# An antibody Fv against an alphaproteobacterial serine hydrolase

The surface covered by this Fv consisted mostly of loops, with a few helix and strand residues, on a serine hydrolase family protein from Alphaproteobacteria. It mixed glycine-rich stretches with prolines, aromatic rings and acidic side chains. None of the binders was made or assayed, and their structures and binding outcomes alike are predictions.

Target: MADYIILPGYTGSGEGHWQSLWQQADPEMRRFAPASWDRPDSADWIAALDRAVGEAQGPTVLVAHSLGCLLVAQWSALPGRSVAGAFLVAPPDPEAPDFPRAEAPGFVTVPQGRLGFPALIVASSNDPYATLDRQRRYAADWGAGIVGIGARGHINSASGLGDWPEGRNLLRAFTAGLGV

Starting design: VH: QVQLVQSGAEVKKPGASVKVSCKASGYTFELYAISWVRQAPGQGIEWMGWIDGFSGFTNYAQKVQGRVTMTTDRSTSTAYMDLRSLRSDDTAVYYCARYVFPDSMIPPSEGAFDVWGQGTTVTVSS VL: DVVMTQSPLSLPVTLGQPASISCRSSQSLQDSNGNNYLNWFQQRPGQSPRRLIYKASNRASGVPDRFSGSGSGTDFTLKISRVEAEDVGFYYCMQDLNLRSTFGGGTKVEIK

This is the structural model for those sequences.
């Protein structure tokens, strides 16, 4: 039985976000706890992810959105960091015009190496923070699968998803494929 | 300089409709929502709803549900609020304000009604 | 919807003295990350509202440091450390925790 760690992006996932709604419905899902959502520090976020993974009671699957996806790439590049898999929703491009680089300067450098574990990118075709081509390059670099879900913006509470049952089914299928 | 500029004052009869515009400048329009509120003479502020600049998704206050339609035009960076079946108690100053969802990539110092339009007076008289 | 209750409704003040306005919500405005979604606005006579405070305690850009916000959960306070003549007008709290903004009834600040 897999443990799930929820990794929100910049400003944290609010009460209407699919991550929050999943967490309310599933006691196996826990949110990592960095010091600041509004001034993300990459070293702090890495340490917070280390703590959350260290507390897991079994095979661990990361469920990341946006900036949280960039955290996973940075974390995987460090020695000794491994999980059963990562579900990476809407990874942003730090070169996008409105990326919050002043607030999150430690996230502007994205590792290009393969992740140390299986991953699936869930991509929107019209994400304002990353082109589909950019997300395909992430998939190639990281050795991740990629699935498109149509024009869903940044796949957040503004995307009209509610608790996003289709996304939950994707996560379930991904987790089953890990054999945990 | 972030600005929201609204259309001019309107005088309407009961049963008519009014459409108020809110033109945005100085920021990337589609990354934010526009929230609409109104303030009747001598009264407090009443939320009417919002429209997201990217998706066009809307959320309306219960008391105006069924009478209000909010829309956007991305090419002109303009939001619209259309209120139908007007009554005398719809007399108010209508404001648009910039809104942002908590899970956006926008800094929290922005949004949450950080920028307001100048207001549009709508008078409904019989 | 979340009900916001302000007190007092009318606040006569003496220039140079402190003023305090309370806002209470019908349910907690704190999300699972610990953020409090409570904002304060000032509306001077004949003008649009202007944001003073966001997320309970953060001063908006250009707002004088005599304004401060505090509180959490269901109870919040706006303080003006030394009232000036330009502070006359209405003050409103607003919650936006659940994406359905609701305002308090307002507090009229006037010089006595």
């Amino acid at each position: 039985m897999a443990d799930y760690i929820i990794l929100p992006g910049y400003t944290g996932s609010g009460e209407g976000h699919w991550q929050s709604l999943w967490q309310q419905a599933d006691p196996e899902m826990r949110r990592f706890a960095p010091a600041s959502w509004d001034r993300p520090d990459s070293a702090d976020w890495i340490a917070a992810l280390d703590r959350a993974v260290g507390e897991a009671q079994g095979p661990t699957v990361l469920v990341a959105h946006s900036l949280g996806c960039l955290l996973v790439a940075q974390w995987s590049a460090l020695p000794g960091r491994s999980v059963a898999g990562a579900f990476l929703v809407a990874p942003p491009d730090p070169e996008a015009p409105d990326f919050p680089r002043a607030e999150a300067p430690g996230f502007v450098t994205v590792p290009q190496g393969r992740l140390g574990f299986p991953a699936l990118i869930v991509a929107s075709s019209n994400d304002p923070y990353a082109t589909l081509d950019r997300q395909r390059r992430y998939a190639a670099d990281w050795g991740a699968g990629i699935v498109g879900i149509g024009a869903r913006g940044h796949i957040n509470s503004a995307s009209g998803l509610g608790d996003w049952p289709e996304g939950r089914n994707l996560l379930r299928a991904f987790t089953a494929g890990l054999g945990v | 300089q972030v600005q929201l500029v609204q259309s001019g004052a309107e005088v309407k009869k009961p049963g008519a409709s009014v459409k108020v515009s809110c033109k945005a400048s100085g920021y990337t329009f589609e990354l934010y929502a526009i929230s609409w509120v109104r303030q009747a003479p001598g009264q407090g502020i009443e939320w009417m709803g919002w429209i997201d600049g990217f998706s066009g998704f809307t959320n309306y206050a219960q008391k105006v549900q069924g009478r209000v339609t909010m829309t956007t035009d991305r090419s002109t960076s303009t939001a619209y609020m259309d209120l139908r079946s007007l009554r005398s108690d719809d007399t108010a100053v209508y404001y648009c304000a910039r809104y942002v969802f908590p899970d956006s990539m926008i800094p929290p110092s922005e949004g949450a009604f950080d920028v307001w339009g100048q207001g549009t007076t709508v008078t409904v008289s019989s | 919807d979340v009900v916001m209750t302000q007190s007092p409704l009318s606040l006569p003040v003496t220039l140079g003295q402190p003023a305090s306005i309370s806002c209470r919500s019908s349910q907690s405005l704190q999300d699972s990350n610990g953020n409090n979604y409570l904002n304060w606005f000032q509306q001077r006579p004949g003008q649009s509202p202007r944001r003073l405070i966001y997320k309970a305690s953060n001063r908006a850009s250009g707002v004088p440091d005599r304004f401060s916000g505090s509180g959490s959960g269901t109870d919040f306070t706006l303080k003006i450390s030394r009232v000036e003549a330009e502070d006359v007008g209405f003050y409103y709290c607003m919650q936006d925790l659940n994406l359905r903004s609701t305002f308090g009834g307002g507090t009229k600040v006037e010089i006595k």

Numbering is sequential along each chain. Binder residues carry VH or VL, and unprefixed residues belong to the target.

Initially, CDR-H3 hydrogen-bonded to T11 and S157 and set VH M105 against P92, F99, P100 and Y129. CDR-H1 and CDR-H2 covered D98, P128 and A158, while VL met E15, W37 and D38. Each new design was built from, and compared with, the working design, the most favorable one up to that point.

## The CDR-H2 and CDR-L1 flanks

The first design combined VH F57V with VL N35Q, and the modelled interface improved. In CDR-H2, the phenylalanine had rested against G160, whereas valine only brushed A158. In CDR-L1, the longer glutamine added light contact with W37 and D38 to the asparagine's touch on T11. VL D31 also drew away from the like-charged E15, which may have eased repulsion. Neither mutation could be credited alone, and both entered the working design.

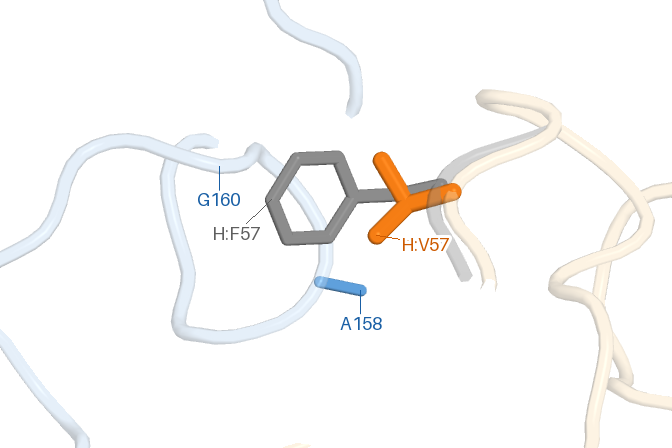
VH F57V beside A158 and G160, with the old side chain gray, the new one orange and target residues blue, as in all close-ups. These views use one predicted model apiece and draw its polar contacts as dashes; a bond that most other predictions lack is treated as absent in the text.

## CDR-H3 and the neighboring CDR-L1

VH I106E with VH P107N gave a large predicted loss. The isoleucine had lightly touched Y10, T11 and Y129, and the proline had lain against E103. The variant could not be placed reliably, so its contacts were unknown. A new charge near an acidic surface and the loss of proline's rigidity were both plausible costs.

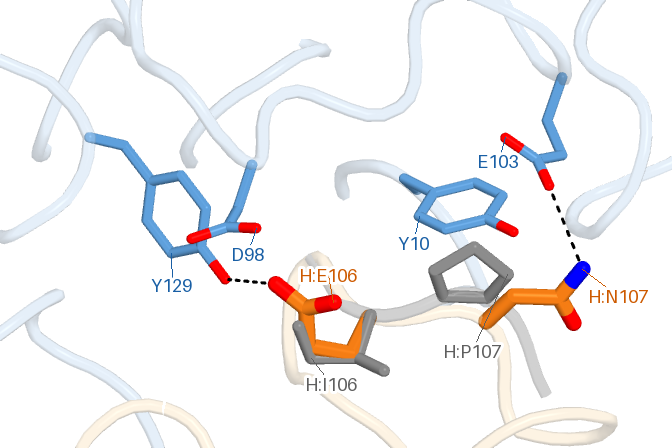
VH I106E and VH P107N with Y10, D98, E103 and Y129.

Pairing VH S104R with VH P107Y was computed to be strongly unfavorable. The serine had sat in light contact with Y10, T11 and N156, and the proline by E103. No dependable binding mode emerged, perhaps because the loop could not accommodate the added bulk or lost its shape without proline.

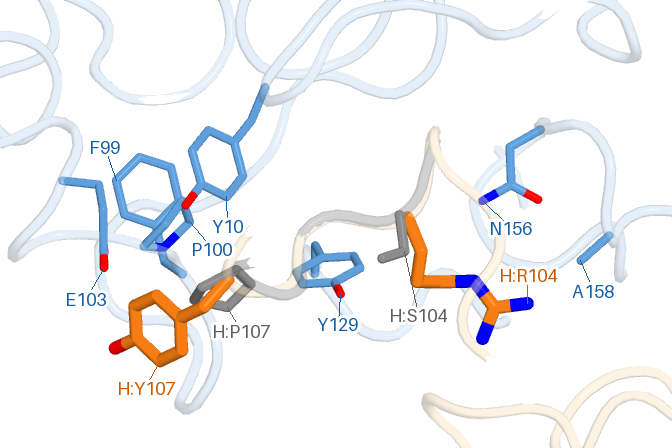
VH S104R and VH P107Y with Y10, E103, Y129 and N156.

With VL D31L alone, predicted affinity was much lower. The aspartate had only grazed E15, and removing an acid near another acid might have looked helpful, yet the variant's placement was uncertain. The old contact did not explain this; the aspartate may have supported the conformation of CDR-L1.

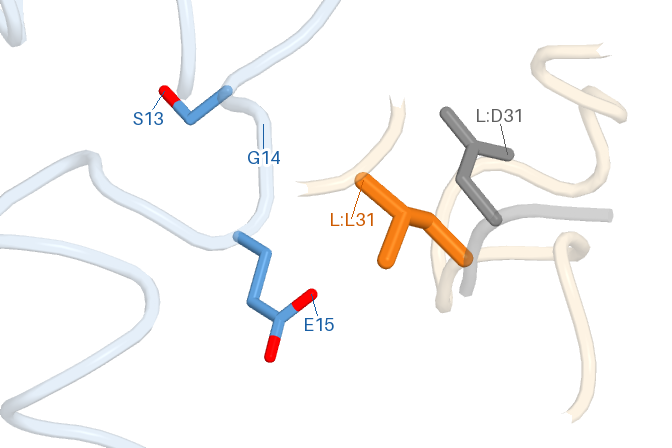
VL D31L beside S13, G14 and E15.

The design carrying VH D103H and VH S104Y was predicted to be highly deleterious. The aspartate had nestled against H17, N156 and S157, hydrogen-bonding to both the side chain and backbone of S157. The variant had no trustworthy orientation. Replacing a compact acceptor and its small neighbor with rings probably disrupted this polar site, though their effects were not separated.

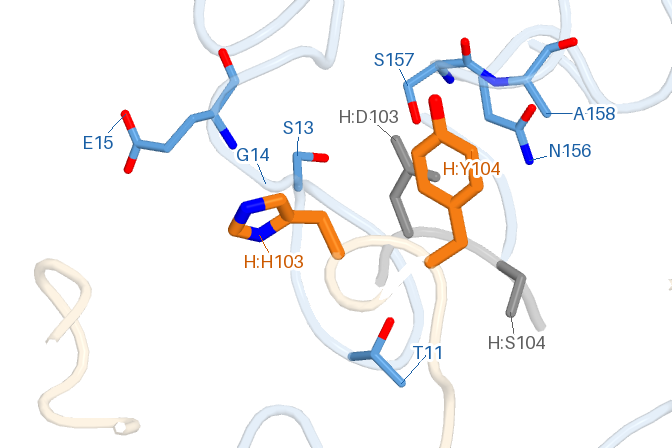
VH D103H and VH S104Y, laid onto the earlier design's pose, near T11, N156 and S157.

## Around D38

VL Q35K was predicted to be neutral. In place of glutamine's light contacts, lysine hydrogen-bonded to the T11 backbone and formed a salt bridge with D38. However, VL K55 lost its own bridge to D38, so the new lysine seemed merely to replace an existing partner. Glutamine stayed.

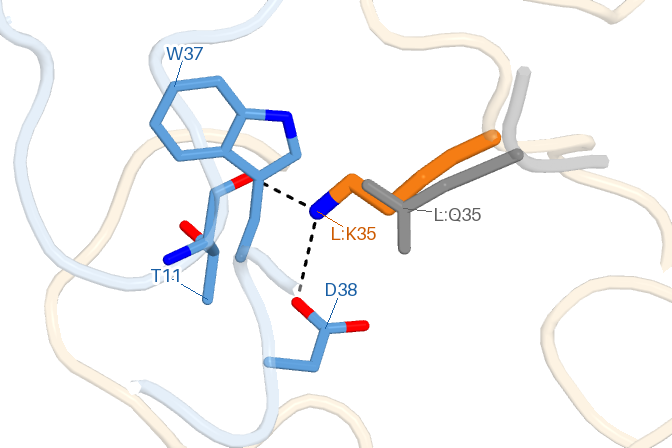
VL Q35K with T11, W37 and D38.

After VH P108D, the modelled interface deteriorated sharply. The proline had fitted against T11 and D38, while the aspartate gave up that packing and put a negative charge close to D38. Repulsion was a likely cause, possibly compounded by a looser CDR-H3.

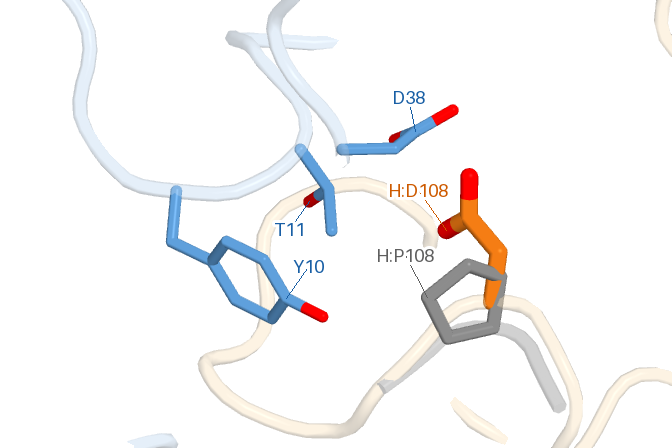
VH P108D with Y10, T11 and D38.

## The P128 patch and W37

Together, VH L31I and VH F54Y left predicted affinity essentially unchanged. Isoleucine kept the leucine's contact with D98 but lost P128. Tyrosine preserved the ring's contacts with N126, P128 and G153 and added a hydrogen bond to the N126 backbone. The effects may have cancelled, or both may have been small. Neither mutation was kept.

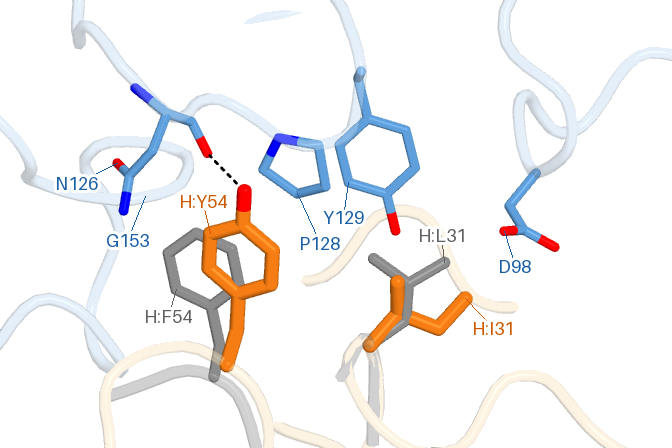
VH L31I and VH F54Y with D98, N126, P128 and G153.

VH P107F with VL N33F was computed to be very unfavorable. The proline had contacted E103 and the asparagine W37, but the variant's docking was too uncertain to read. Every design replacing VH P107 had now suffered a large predicted loss, suggesting a structural role, although each also carried another mutation.

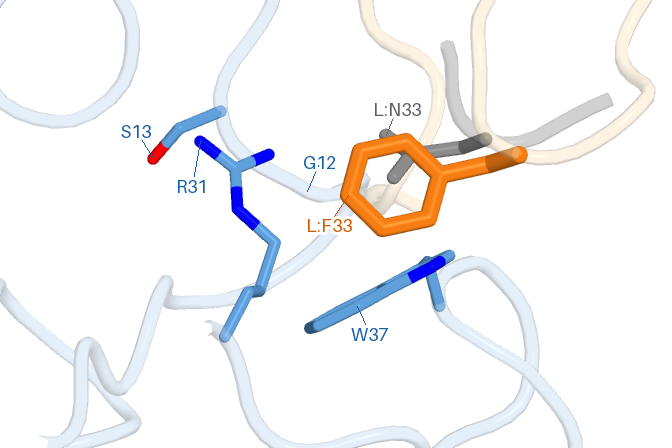
VL N33F, laid onto the earlier design's pose, with G12, S13, R31 and W37.

## The T11 loop

VH P102Q produced a predicted gain. Glutamine retained the main-chain hydrogen bond that proline had made to T11 and additionally reached G14, while VL D31 settled against E15. A flexible polar side chain plausibly suited this glycine-rich loop, where the backbone is accessible. The mutation joined the working design.

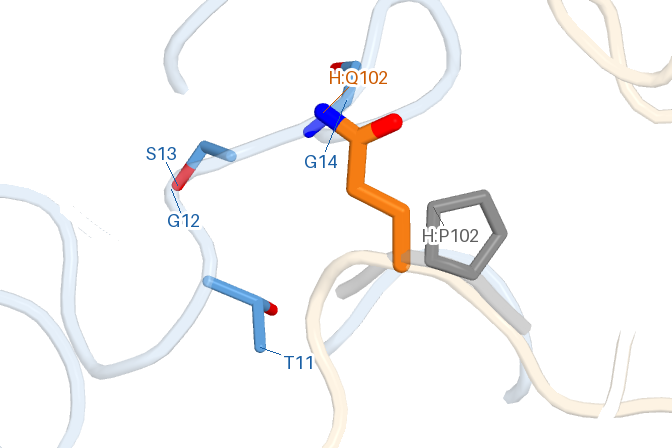
VH P102Q along T11, G12, S13 and G14.

## CDR-H2 at A158 and P128

Lengthening an acid with VH D52E was predicted to be deleterious. Both side chains lay against A158, so the extra methylene found no new partner, and VH D103 lost its packing with N156. The longer residue may have disturbed the neighboring CDR-H3.

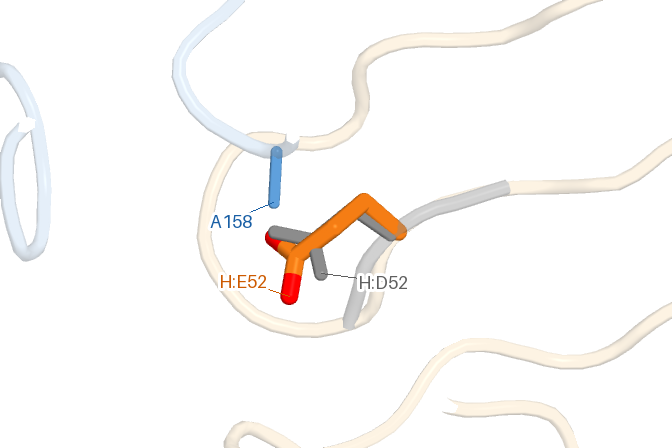
VH D52E beside A158.

Predicted affinity was higher with VH F54L, which was carried forward. Phenylalanine had spanned N126, P128 and G153, whereas leucine contacted only P128, so the contacts offered no direct explanation. Given the earlier neutral design containing tyrosine, a reasonable inference was that a nonpolar contact with P128 sufficed and a ring was unnecessary.

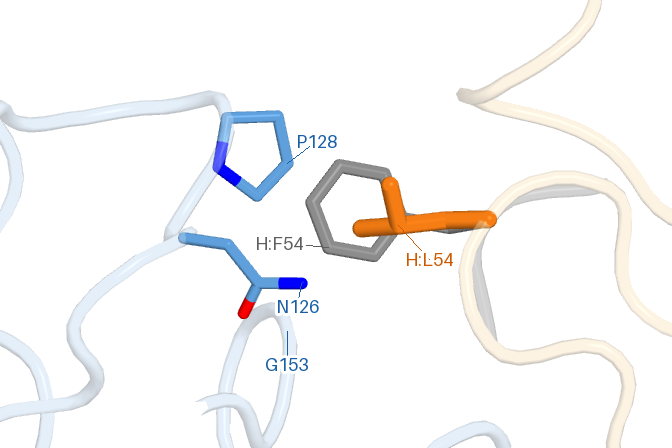
VH F54L with N126, P128 and G153.

## The hydrophobic pocket and the E15 edge

The combination of VH M105L and VL Y37Q was computed to be favorable. Leucine kept the methionine's contacts with P92, P100 and Y129, exchanging F99 and H154 for Y10. The VL tyrosine had just skimmed T11, and glutamine made no persistent contact. Meanwhile, VH Q102 settled onto T11 and G12 and gained a hydrogen bond to the T11 backbone, as VH S104 lost its main-chain bond to T11. Either pocket fit or this rearrangement could have helped, and both mutations passed into the working design.

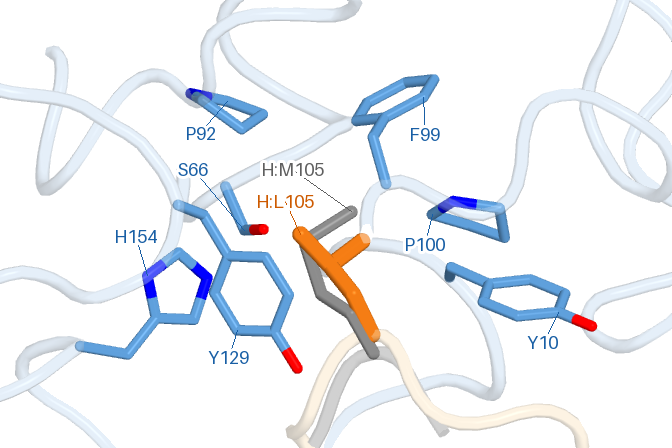
VH M105L among Y10, P92, F99, P100, Y129 and H154.

A large predicted loss followed VH S104T with VL D31W. Threonine made the same light contacts as serine, and tryptophan spread from E15 onto S13 and G14. Despite some new contacts elsewhere, hydrogen bonds from VH D103 to N156 and from VL S32 to E15 disappeared. The earlier leucine result made replacement of VL D31 the likelier cause, without clearing the threonine.

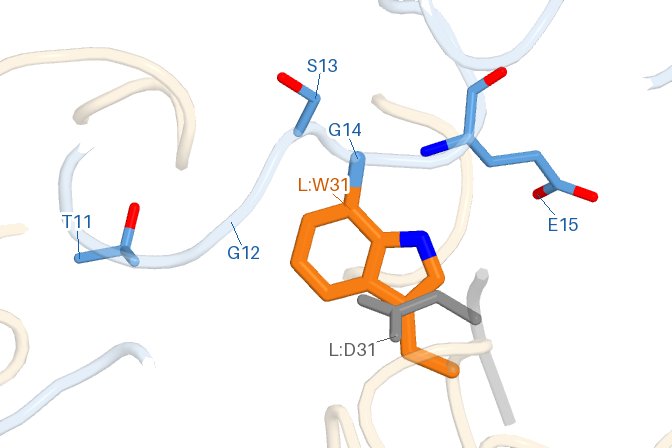
VL D31W with S13, G14 and E15.

When VH L105I was combined with VL L99P, the modelled interface deteriorated. Isoleucine lost Y10 and regained F99 and H154, resembling the earlier methionine. In CDR-L3, leucine had lain against G16 and S157, but proline only brushed G16. VH Q102 also lost G12. Either a poorer pocket fit or reduced CDR-L3 packing could have been responsible.

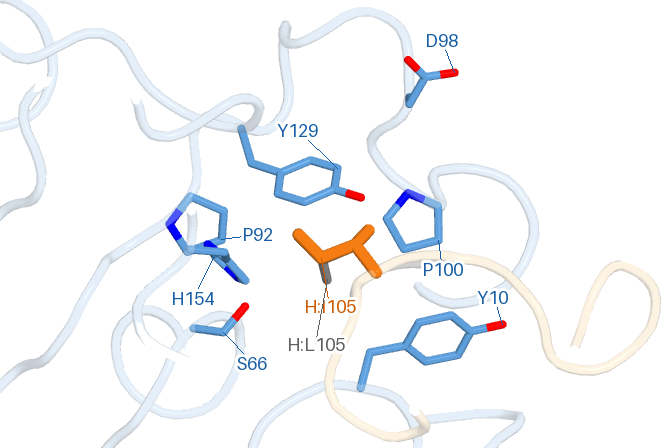
VH L105I among Y10, P92, P100, Y129 and H154.

## The rim and the T11 backbone

VH V57L with VL L97H made no appreciable difference to predicted affinity. The valine by then rested on G160, and leucine added A158; in VL, histidine contacted E15 as leucine had. VH T28 gained a hydrogen bond to D98, but VH D103 lost its bond to N156, and packing at G12 and G16 diminished. These changes may have balanced, and the working design stood.

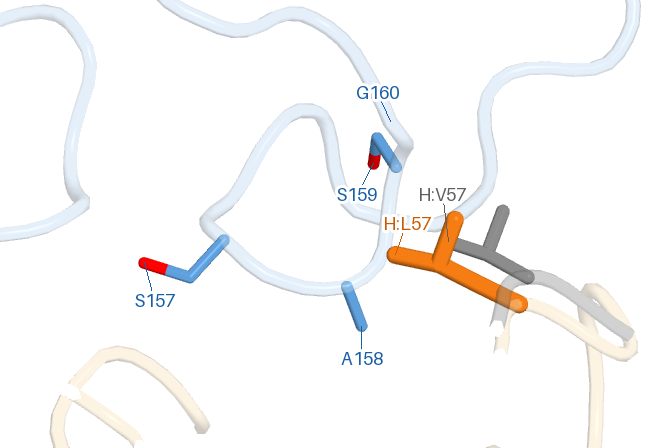
VH V57L beside A158 and G160.

Shortening the amide with VH Q102N was predicted to be neutral. Asparagine lost the glutamine's G12 contact and main-chain hydrogen bond, but its side chain bonded to both the backbone and side chain of T11. Either amide apparently suited this loop, and glutamine was retained.

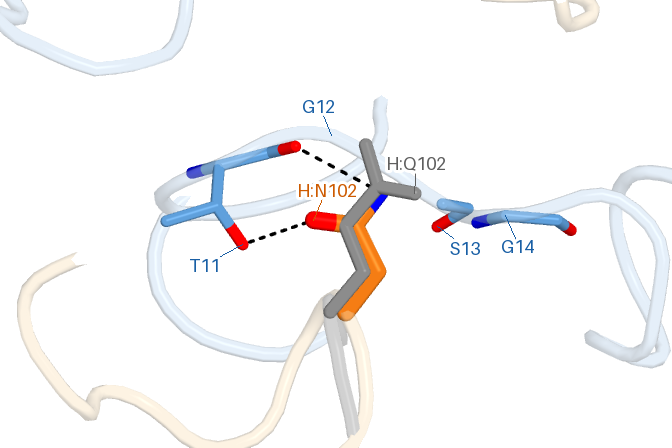
VH Q102N along T11, G12, S13 and G14.

## The whole interface

The best design overall carried VH F54L, F57V, P102Q and M105L with VL N35Q and Y37Q. Its predicted affinity was much higher than that of the starting design, and its interface was modelled with confidence.

Final design: VH: QVQLVQSGAEVKKPGASVKVSCKASGYTFELYAISWVRQAPGQGIEWMGWIDGLSGVTNYAQKVQGRVTMTTDRSTSTAYMDLRSLRSDDTAVYYCARYVFQDSLIPPSEGAFDVWGQGTTVTVSS VL: DVVMTQSPLSLPVTLGQPASISCRSSQSLQDSNGQNQLNWFQQRPGQSPRRLIYKASNRASGVPDRFSGSGSGTDFTLKISRVEAEDVGFYYCMQDLNLRSTFGGGTKVEIK

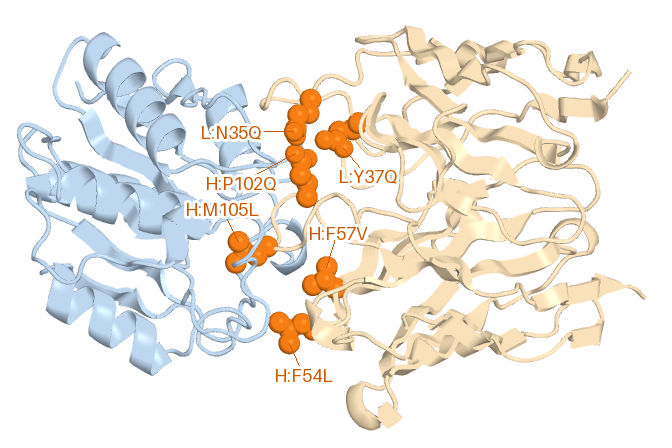
The final complex, with the target pale blue, the binder pale orange and side chains that differ from the start as orange spheres.

For this target, the predictions favored an interface centered on CDR-H3: an amide at VH 102 for T11, aspartate at VH 103 for N156 and S157, and leucine at VH 105 among Y10, P92, P100 and Y129. They also supported keeping VH S104, VH P107 and VH P108. Of these positions, only VH 102 and VH 108 were changed in isolation.

On the flanks, they favored leucine at VH 54 against P128, the short aspartate at VH 52 and a modest aliphatic residue at VH 57. The preferred light chain kept VL D31, polar VL S32 and VL N33 facing E15 and W37, and VL L99 against G16 and S157, with VL Q35 and VL K55 engaging D38.

The predictions argued against an acid beside D38, large hydrophobes at VL 31, and added bulk or charge across VH 104, VH 106 and VH 107. An extra salt bridge or broader contact brought no predicted benefit when existing interactions were lost along with it.